# Substitutions in a minibinder against 2-dehydropantoate 2-reductase

The target was 2-dehydropantoate 2-reductase from Euryarchaeota: MNITVLGSGAMGSLFGGLLTADGHDLTLVDVWKEHIETMKERGLVISTPEGTERNIEVEATADPSSIGNADLVIVFVKSYQTKEALQDTSGFFDENVDVLTLQNGLGNPETISEYVPEKNIIAGVTAHGSTLKNPGHIIHAGVGPTKIGRYFTENDEKVSQLSKILTSAGFETEVTERIREEIWEKLLVNVGINPPTALARVRNGLLVETEAGEELIETIVNEALQVAVEEGVNVREDIVNHVKNVASSTSANKSSMLQDIEAGKKTEIEYLTGSIVRRAEKHDIEVPINRTLKHLVELSERTQNGT

The starting design was a 65-residue helical minibinder: GKTKEELAEAFEEVARNFSEMTLAEASAAFMELMQGAKELPDEEDREEMRSEIIDFGYFGMDFLQ

Computed backbone of the complex, before any changes:
């Protein structure tokens, strides 16, 4: 299979590297010249957290023209880079090229659909983790499941074939008939857990060990759910309990948003809760709890007292 | 390989300890559970266990370090 990966950061390099190692003709595309040149000269190094290394000879370039010969394009640019990346490449797209987005958050398939026929768009979510160590070197930090499905149309045999290709490369993958719902459900988990834990500076478990935490989850998620309902997304009926169960099963962990705040980094609040607030405004839905949390996290970002 | 009951018990043990695992430990556990599911003799059991393990990993691993 001929594959192009748009965006060759940590995750794009992981997918591109392992798919190349599994025998596919793949090109990694990025504007980050040092990373591209390192991979062209010395290959891509993928290591485990324990330090075991694998060097993979990859094709890498800043020139996206390989899209014209691709059977599959995988989009791994940051969500805010998607429009520019596709504007620069839209002249290369064959009408039959499938496009897989594994980008986080809402709206990525819709943005892609401005440049790619809706029938060609596959969306997915992945629990694989990758960390960029140096140009040309990533750490495969986590191994977990991936789910994919057609975003705008019914699943077909090409999605099933893609699932097998990803699984063969080491990305255990399941086809879902509910990819739109699963993306929303993942968002709602993060929206219910990340802002309150970051603001209160607590591990996830406290949200289900206290009445205040449980009421926060209920209020936040039920308010945000109004937006999903208005957009015609059939979120699971037990979503509030599901978010509580995730908080419980991860009880000893800090959310990524809490970790960002503690490190003095900008958080993902704009792409999580901010997405809910913007969509609520579009639909004339009031989400004062989520809007308040968004603003409090933004204020916390500005108080960056390094510790 | 494991029986379905033995694999289910292994899965419950992973779930019970999950919040105390590093990302690397959870990754290793996920791979072992998936391998165990592939080795089950009955096709329906393989697909059922695979789906359950995938579902658990999908929602939980985002919070591990």
């Amino acid at each position: 299979m001929n594959i192009t990966v748009l965006g060759s950061g940590a995750m794009g390099s992981l997918f591109g590297g392992l798919l190349t190692a599994d025998g596919h003709d793949l090109t990694l595309v990025d504007v980050w010249k040092e990373h591209i040149e390192t991979m062209k000269e010395r290959g891509l190094v993928i290591s485990t957290p324990e330090g075991t290394e694998r060097n993979i000879e990859v094709e890498a370039t800043a020139d996206p023209s390989s899209i014209g010969n691709a059977d599959l394009v995988i989009v791994f640019v940051k969500s805010y880079q998607t429009k520019e990346a596709l504007q620069d490449t839209s002249g290369f797209f064959d009408e039959n090229v499938d496009v897989l987005t594994l980008q986080n958050g809402l709206g990525n398939p819709e943005t892609i659909s401005e440049y790619v026929p809706e029938k060609n768009i596959i969306a997915g979510v992945t629990a694989h983790g990758s960390t960029l160590k140096n140009p040309g070197h990533i750490i495969h930090a986590g191994v977990g499941p991936t789910k994919i499905g057609r975003y705008f149309t019914e699943n077909d045999e090409k999605v099933s074939q893609l699932s097998k290709i990803l699984t063969s490369a080491g990305f255990e993958t399941e086809v879902t008939e509910r990819i739109r719902e699963e993306i929303w459900e993942k968002l709602l988990v993060n929206v219910g857990i990340n802002p309150p834990t970051a603001l209160a500076r607590v591990r996830n478990g406290l949200l289900v060990e206290t009445e205040a935490g449980e009421e926060l989850i209920e209020t936040i998620v039920n308010e945000a759910l109004q937006v999903a309902v208005e957009e015609g997304v059939n979120v699971r009926e037990d979503i509030v309990n599901h978010v509580k169960n995730v908080a419980s099963s991860t009880s000893a962990n800090k959310s990524s948003m809490l970790q960002d705040i503690e490190a003095g980094k900008k958080t993902e609040i704009e792409y999580l809760t901010g997405s809910i607030v913007r969509r609520a405004e579009k639909h004339d839905i009031e989400v004062p709890i989520n809007r308040t949390l968004k603003h409090l996290v933004e204020l916390s970002e500005r108080t960056q007292n390094g510790t | 390989g494991k029986t379905k009951e033995e694999l289910a018990e292994a899965f419950e043990e992973v779930a019970r300890n999950f919040s105390e695992m590093t990302l690397a430990e959870a990754s290793a556990a996920f791979m072992e559970l998936m391998q165990g599911a592939k080795e089950l003799p009955d096709e329906e059991d393989r697909e059922e266990m695979r789906s359950e393990i995938i579902d658990f990993g999908y929602f939980g691993m985002d919070f591990l370090q």

The site included a target strand and loop spanning Ala141 to Pro145, a charged patch of Lys147, Glu172 and Glu174, and helical surfaces around Lys186 and Val246. Binder helix 2 lay along the strand and loop, helix 3 reached from the charged patch to the target helices, and helix 1 met target Ser249 to Ala252. All structures and binding outcomes here were computed rather than measured.

## Arginine 50 to serine

My read on arginine 50 to serine, in helix 3, was probably no real difference in predicted affinity. Arginine had formed a salt bridge with target Glu172 and a hydrogen bond to the backbone of target Thr173, whereas serine made no lasting contact. Those links appeared dispensable, perhaps because binder Lys38 also paired with that glutamate. The starting design remained the running best.

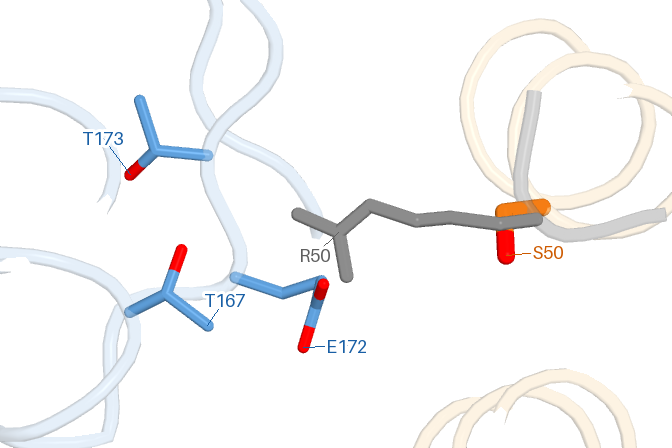
Arginine 50 to serine, with the old side chain gray, the new one orange, and target Thr167, Glu172 and Thr173 blue. The close-ups each come from a single predicted structure, whose polar contacts are dashed; the discussion ignores those that don't recur across predictions.

## Leucine 64 to valine

Following leucine 64 to valine, at the end of helix 3, the mutant was predicted to bind about as strongly as before. Both side chains only grazed target Asn253, so there was probably little to lose. Leucine stayed.

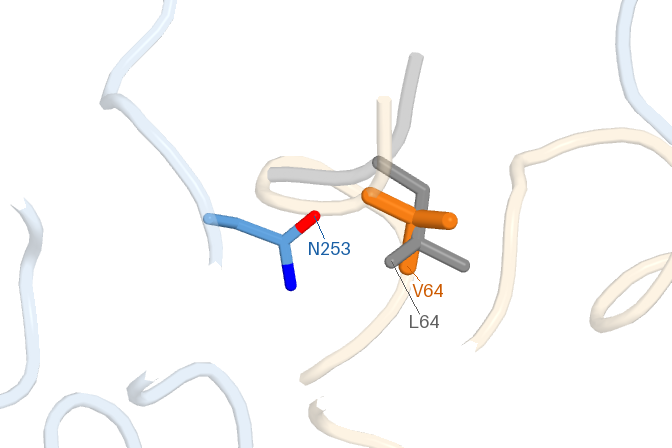
Leucine 64 to valine, beside target Asn253.

## Phenylalanine 30 to alanine

For phenylalanine 30 to alanine, in helix 2, the computed call on binding was strongly unfavorable. The ring had rested against target Val143, Gly144, Pro145 and Glu172, and the mutant could not be placed reliably on the target. That suggested the ring was an anchor, and it was retained.

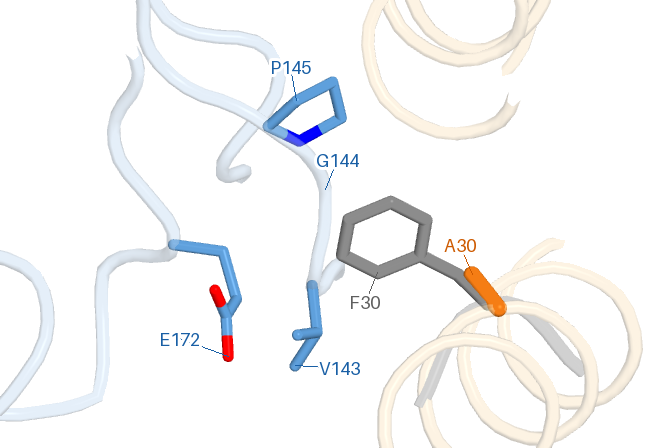
Phenylalanine 30 to alanine, laid onto the earlier design's pose, with target Val143, Gly144, Pro145 and Glu172.

## Isoleucine 54 to lysine

Built into the running best, isoleucine 54 to lysine loosened predicted binding and was dropped. This helix 3 isoleucine had lain against target Pro145, Lys147 and Glu174. Lysine kept the proline contact and paired with target Glu172, but binder Arg50 and Ser51 lost their hydrogen bonds to target Thr173 and Glu174. The new salt bridge apparently could not make up for the disturbance.

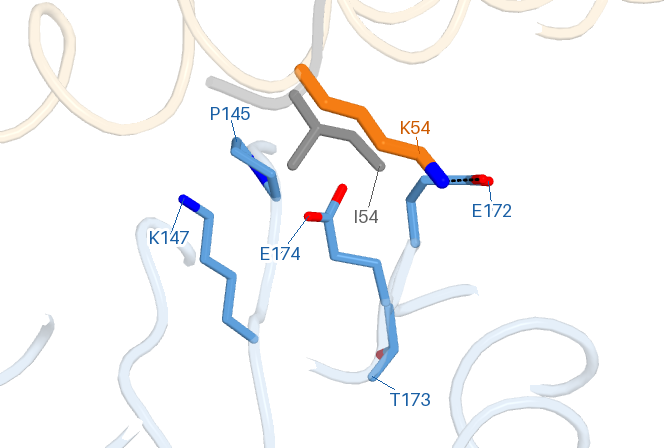
Isoleucine 54 to lysine, among target Pro145, Lys147 and Glu172 to Glu174.

## Phenylalanine 63 to valine

With the running best as the baseline, phenylalanine 63 to valine raised predicted affinity and was carried forward. From helix 3, the ring had touched target Val189, Ile193, Val246, Thr250 and Ser255; valine reached only target Val246. Binder Tyr58, however, gained contacts with target Thr126, Ala127 and Pro145. The smaller side chain may have let the helix settle more comfortably.

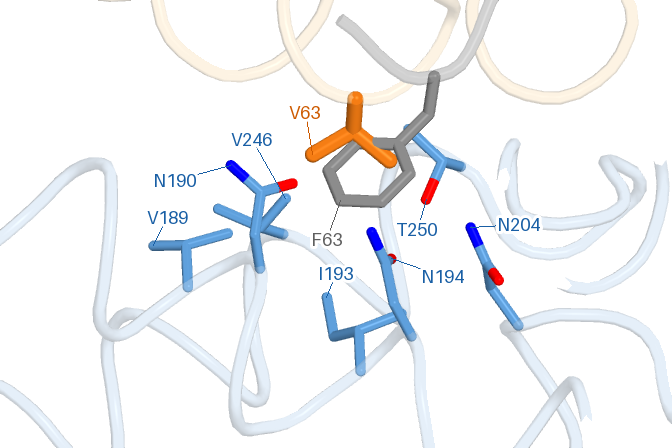
Phenylalanine 63 to valine, with target residues including Val189, Ile193, Val246 and Thr250.

## Leucine 23 to valine

For leucine 23 to valine, in helix 2, the modelled binding verdict was neutral. Leucine had leaned on target Ala141 and Gly142, which the shorter valine scarcely reached. That packing seemed to contribute little, and the running best was unchanged.

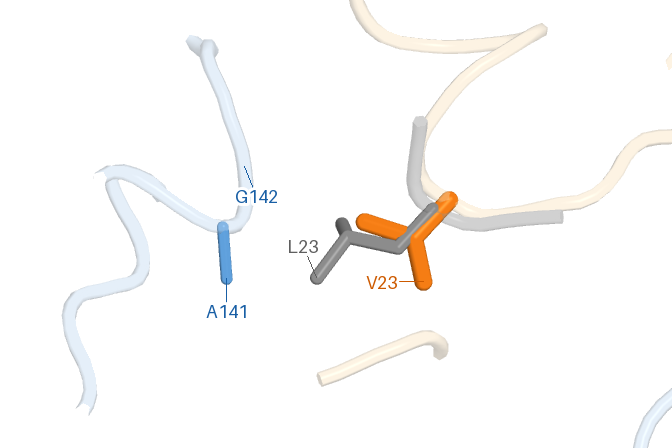
Leucine 23 to valine, beside target Ala141 and Gly142.

## Tyrosine 58 to phenylalanine

I read tyrosine 58 to phenylalanine, in helix 3, as a probable gain in predicted affinity. The ring kept its contacts with target Val125, Thr126, Ala127 and Pro145, and added target Lys147 and Lys186. Removing the hydroxyl may have spared the cost of burying a polar group. This mutant became the running best.

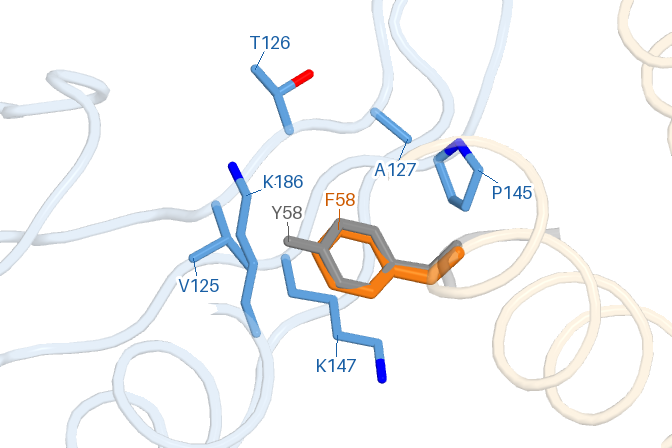
Tyrosine 58 to phenylalanine, among target Val125 to Ala127, Pro145, Lys147 and Lys186.

## Alanine 24 to arginine

After alanine 24 to arginine, in helix 2, the binder was expected to hold the target about as tightly as before. Alanine had only brushed target Glu50, while arginine lay against it and formed a salt bridge. The cost of desolvating and ordering a long side chain may have cancelled the attraction. Alanine stayed.

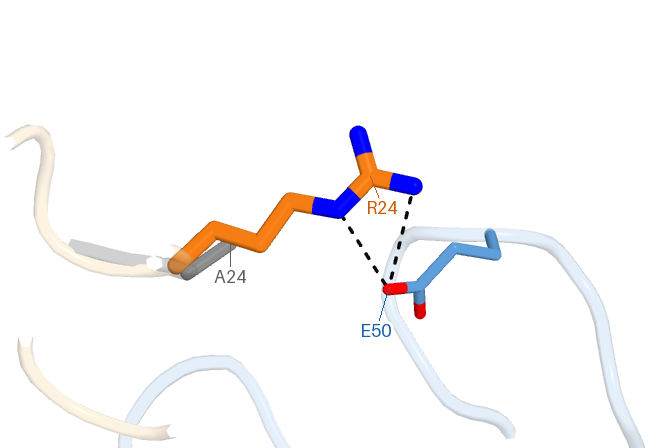
Alanine 24 to arginine, beside target Glu50.

## Serine 19 to threonine

The call on serine 19 to threonine, in helix 1, was unfavorable for predicted binding. Serine's backbone had hydrogen-bonded to target Ser249, Ala252 and Asn253, but threonine kept only a packing contact with target Ser249. Its extra methyl probably hindered the close approach those bonds needed, and serine was retained.

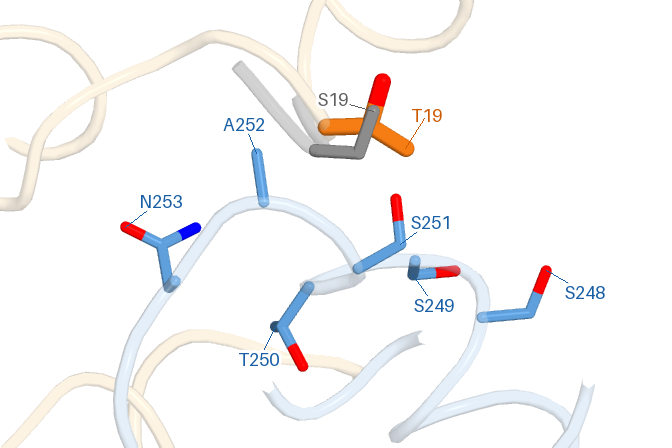
Serine 19 to threonine, alongside target Ser248 to Asn253.

## Phenylalanine 30 to tyrosine

Introduced into the running best, phenylalanine 30 to tyrosine greatly loosened modelled binding and was discarded. The ring still met target Val143, Gly144 and Pro145 but lost target Glu172, and binder Ser51 lost its hydrogen bond to target Glu174. The hydroxyl may have been hard to accommodate, although these contact changes hardly explained so large a loss.

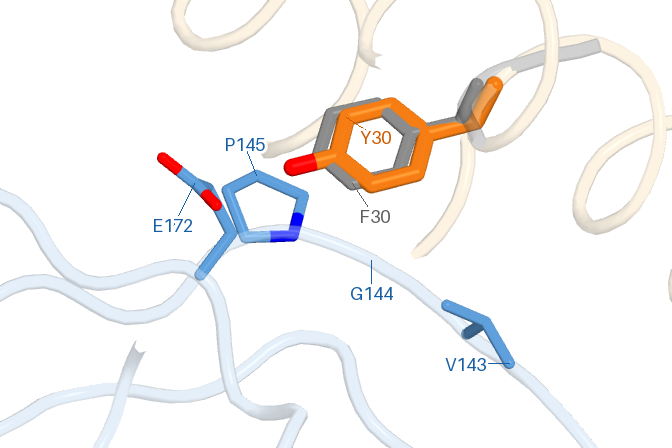
Phenylalanine 30 to tyrosine, with target Val143, Gly144, Pro145 and Glu172.

## Glycine 60 to leucine

Relative to the running best, glycine 60 to leucine raised computed affinity and was kept. Glycine had made only glancing contact with target Thr250, whereas leucine reached target Val246, Ser249 and Thr250. It probably filled vacant space, and may also have steadied helix 3.

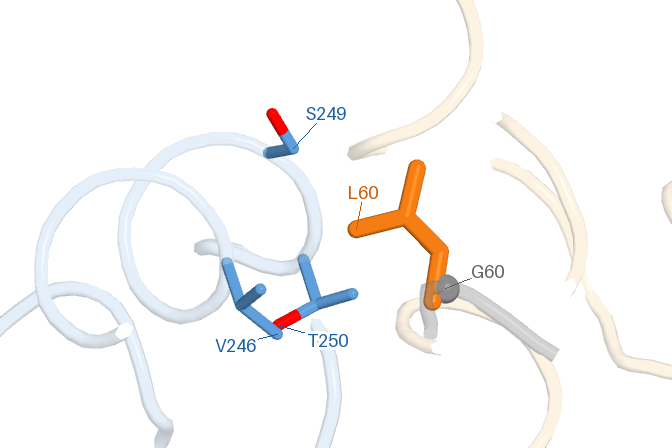
Glycine 60 to leucine, with target Val246, Ser249 and Thr250.

## Serine 27 to tyrosine

On serine 27 to tyrosine, in helix 2, the predicted binding verdict was strongly unfavorable. Serine had hydrogen-bonded to the backbone of target Val143. Tyrosine lay on target Gly142 and Val143 without that bond, binder Leu23 lost its packing, and binder Ser19 lost its backbone bond to target Ala252. The bulky ring seemed to wedge the surfaces apart, and serine stayed.

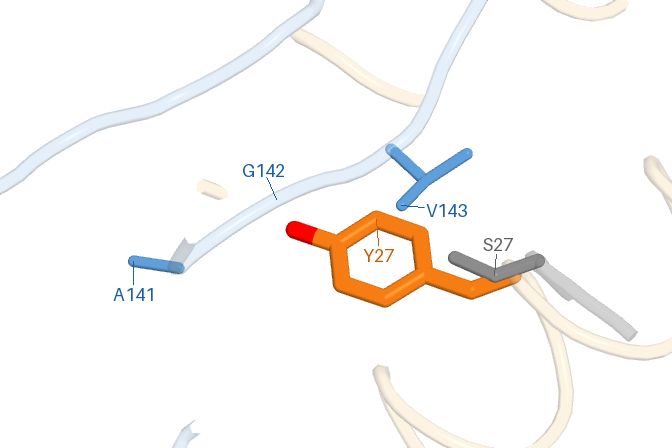
Serine 27 to tyrosine, beside target Ala141, Gly142 and Val143.

## Glycine 57 to phenylalanine

My read on glycine 57 to phenylalanine, in helix 3, was a probable gain in modelled affinity. The ring settled against target Pro145, which glycine had hardly reached. Its binder neighbors shifted too: Phe58 traded target Thr126 and Ala127 for Lys147, Val63 gained target Thr250, and Phe59 lost target Val189. Aromatic rings pack well against proline, which plausibly explained the gain. The substitution was carried forward.

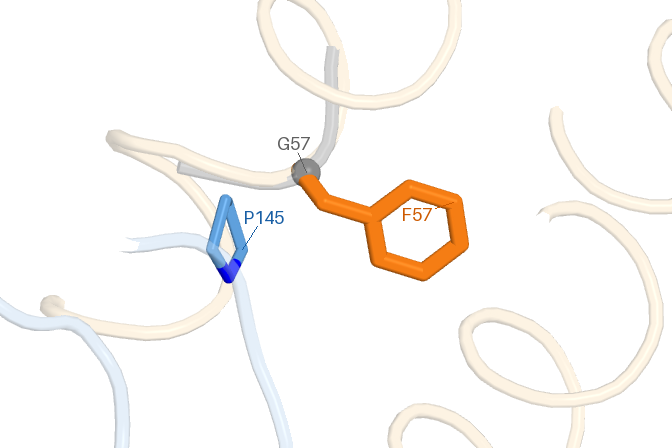
Glycine 57 to phenylalanine, beside target Pro145.

## Phenylalanine 30 to valine

Following phenylalanine 30 to valine, the mutant was predicted to bind more weakly and was set aside. Valine held none of the ring's contacts with target Val143 to Pro145 and Glu172, and binder Phe57 also came away from target Pro145. Hydrophobicity without the ring's reach was apparently insufficient.

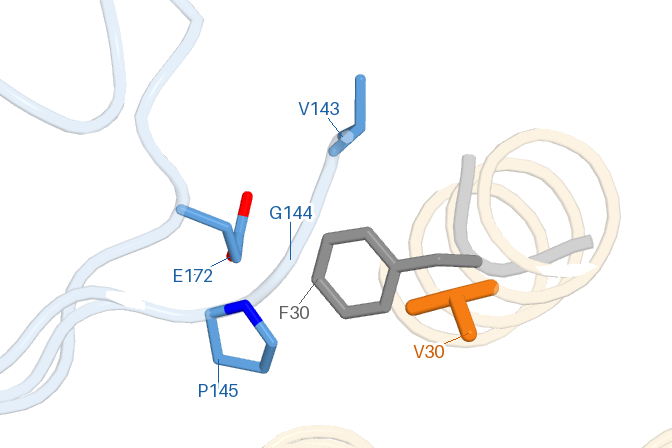
Phenylalanine 30 to valine, with target Val143, Gly144, Pro145 and Glu172.

## The best design and what the target wants

The best design combined Phe57, Phe58, Leu60 and Val63, and was predicted to bind far better than the starting design, with a confidently modelled interface.

Its sequence was: GKTKEELAEAFEEVARNFSEMTLAEASAAFMELMQGAKELPDEEDREEMRSEIIDFFFFLMDVLQ

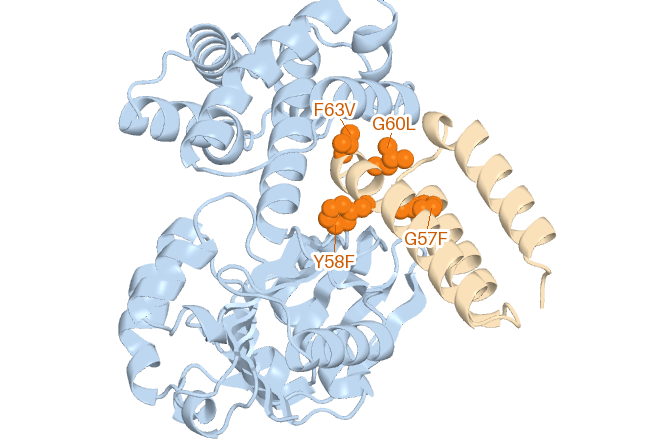
The final complex, with the target pale blue, the binder pale orange, and side chains differing from the start as orange spheres.

The predictions favored a nonpolar cluster around target Pro145, built from binder Phe30, Ile54, Phe57 and Phe58, with phenylalanine preferred to tyrosine at both 30 and 58. Facing target Val246, they favored leucine over glycine at 60 and valine over phenylalanine at 63. Where the binder approached the target's backbone, at 19 and 27, they favored a small serine.

The changes to avoid, by these predictions, were shrinking or hydroxylating Phe30, placing lysine at 54, and adding bulk at 19 or 27. Removing a salt bridge at binder position 50 or adding one at 24 made little difference, so the models favored well-fitted nonpolar packing and intact backbone hydrogen bonds over extra charge pairs.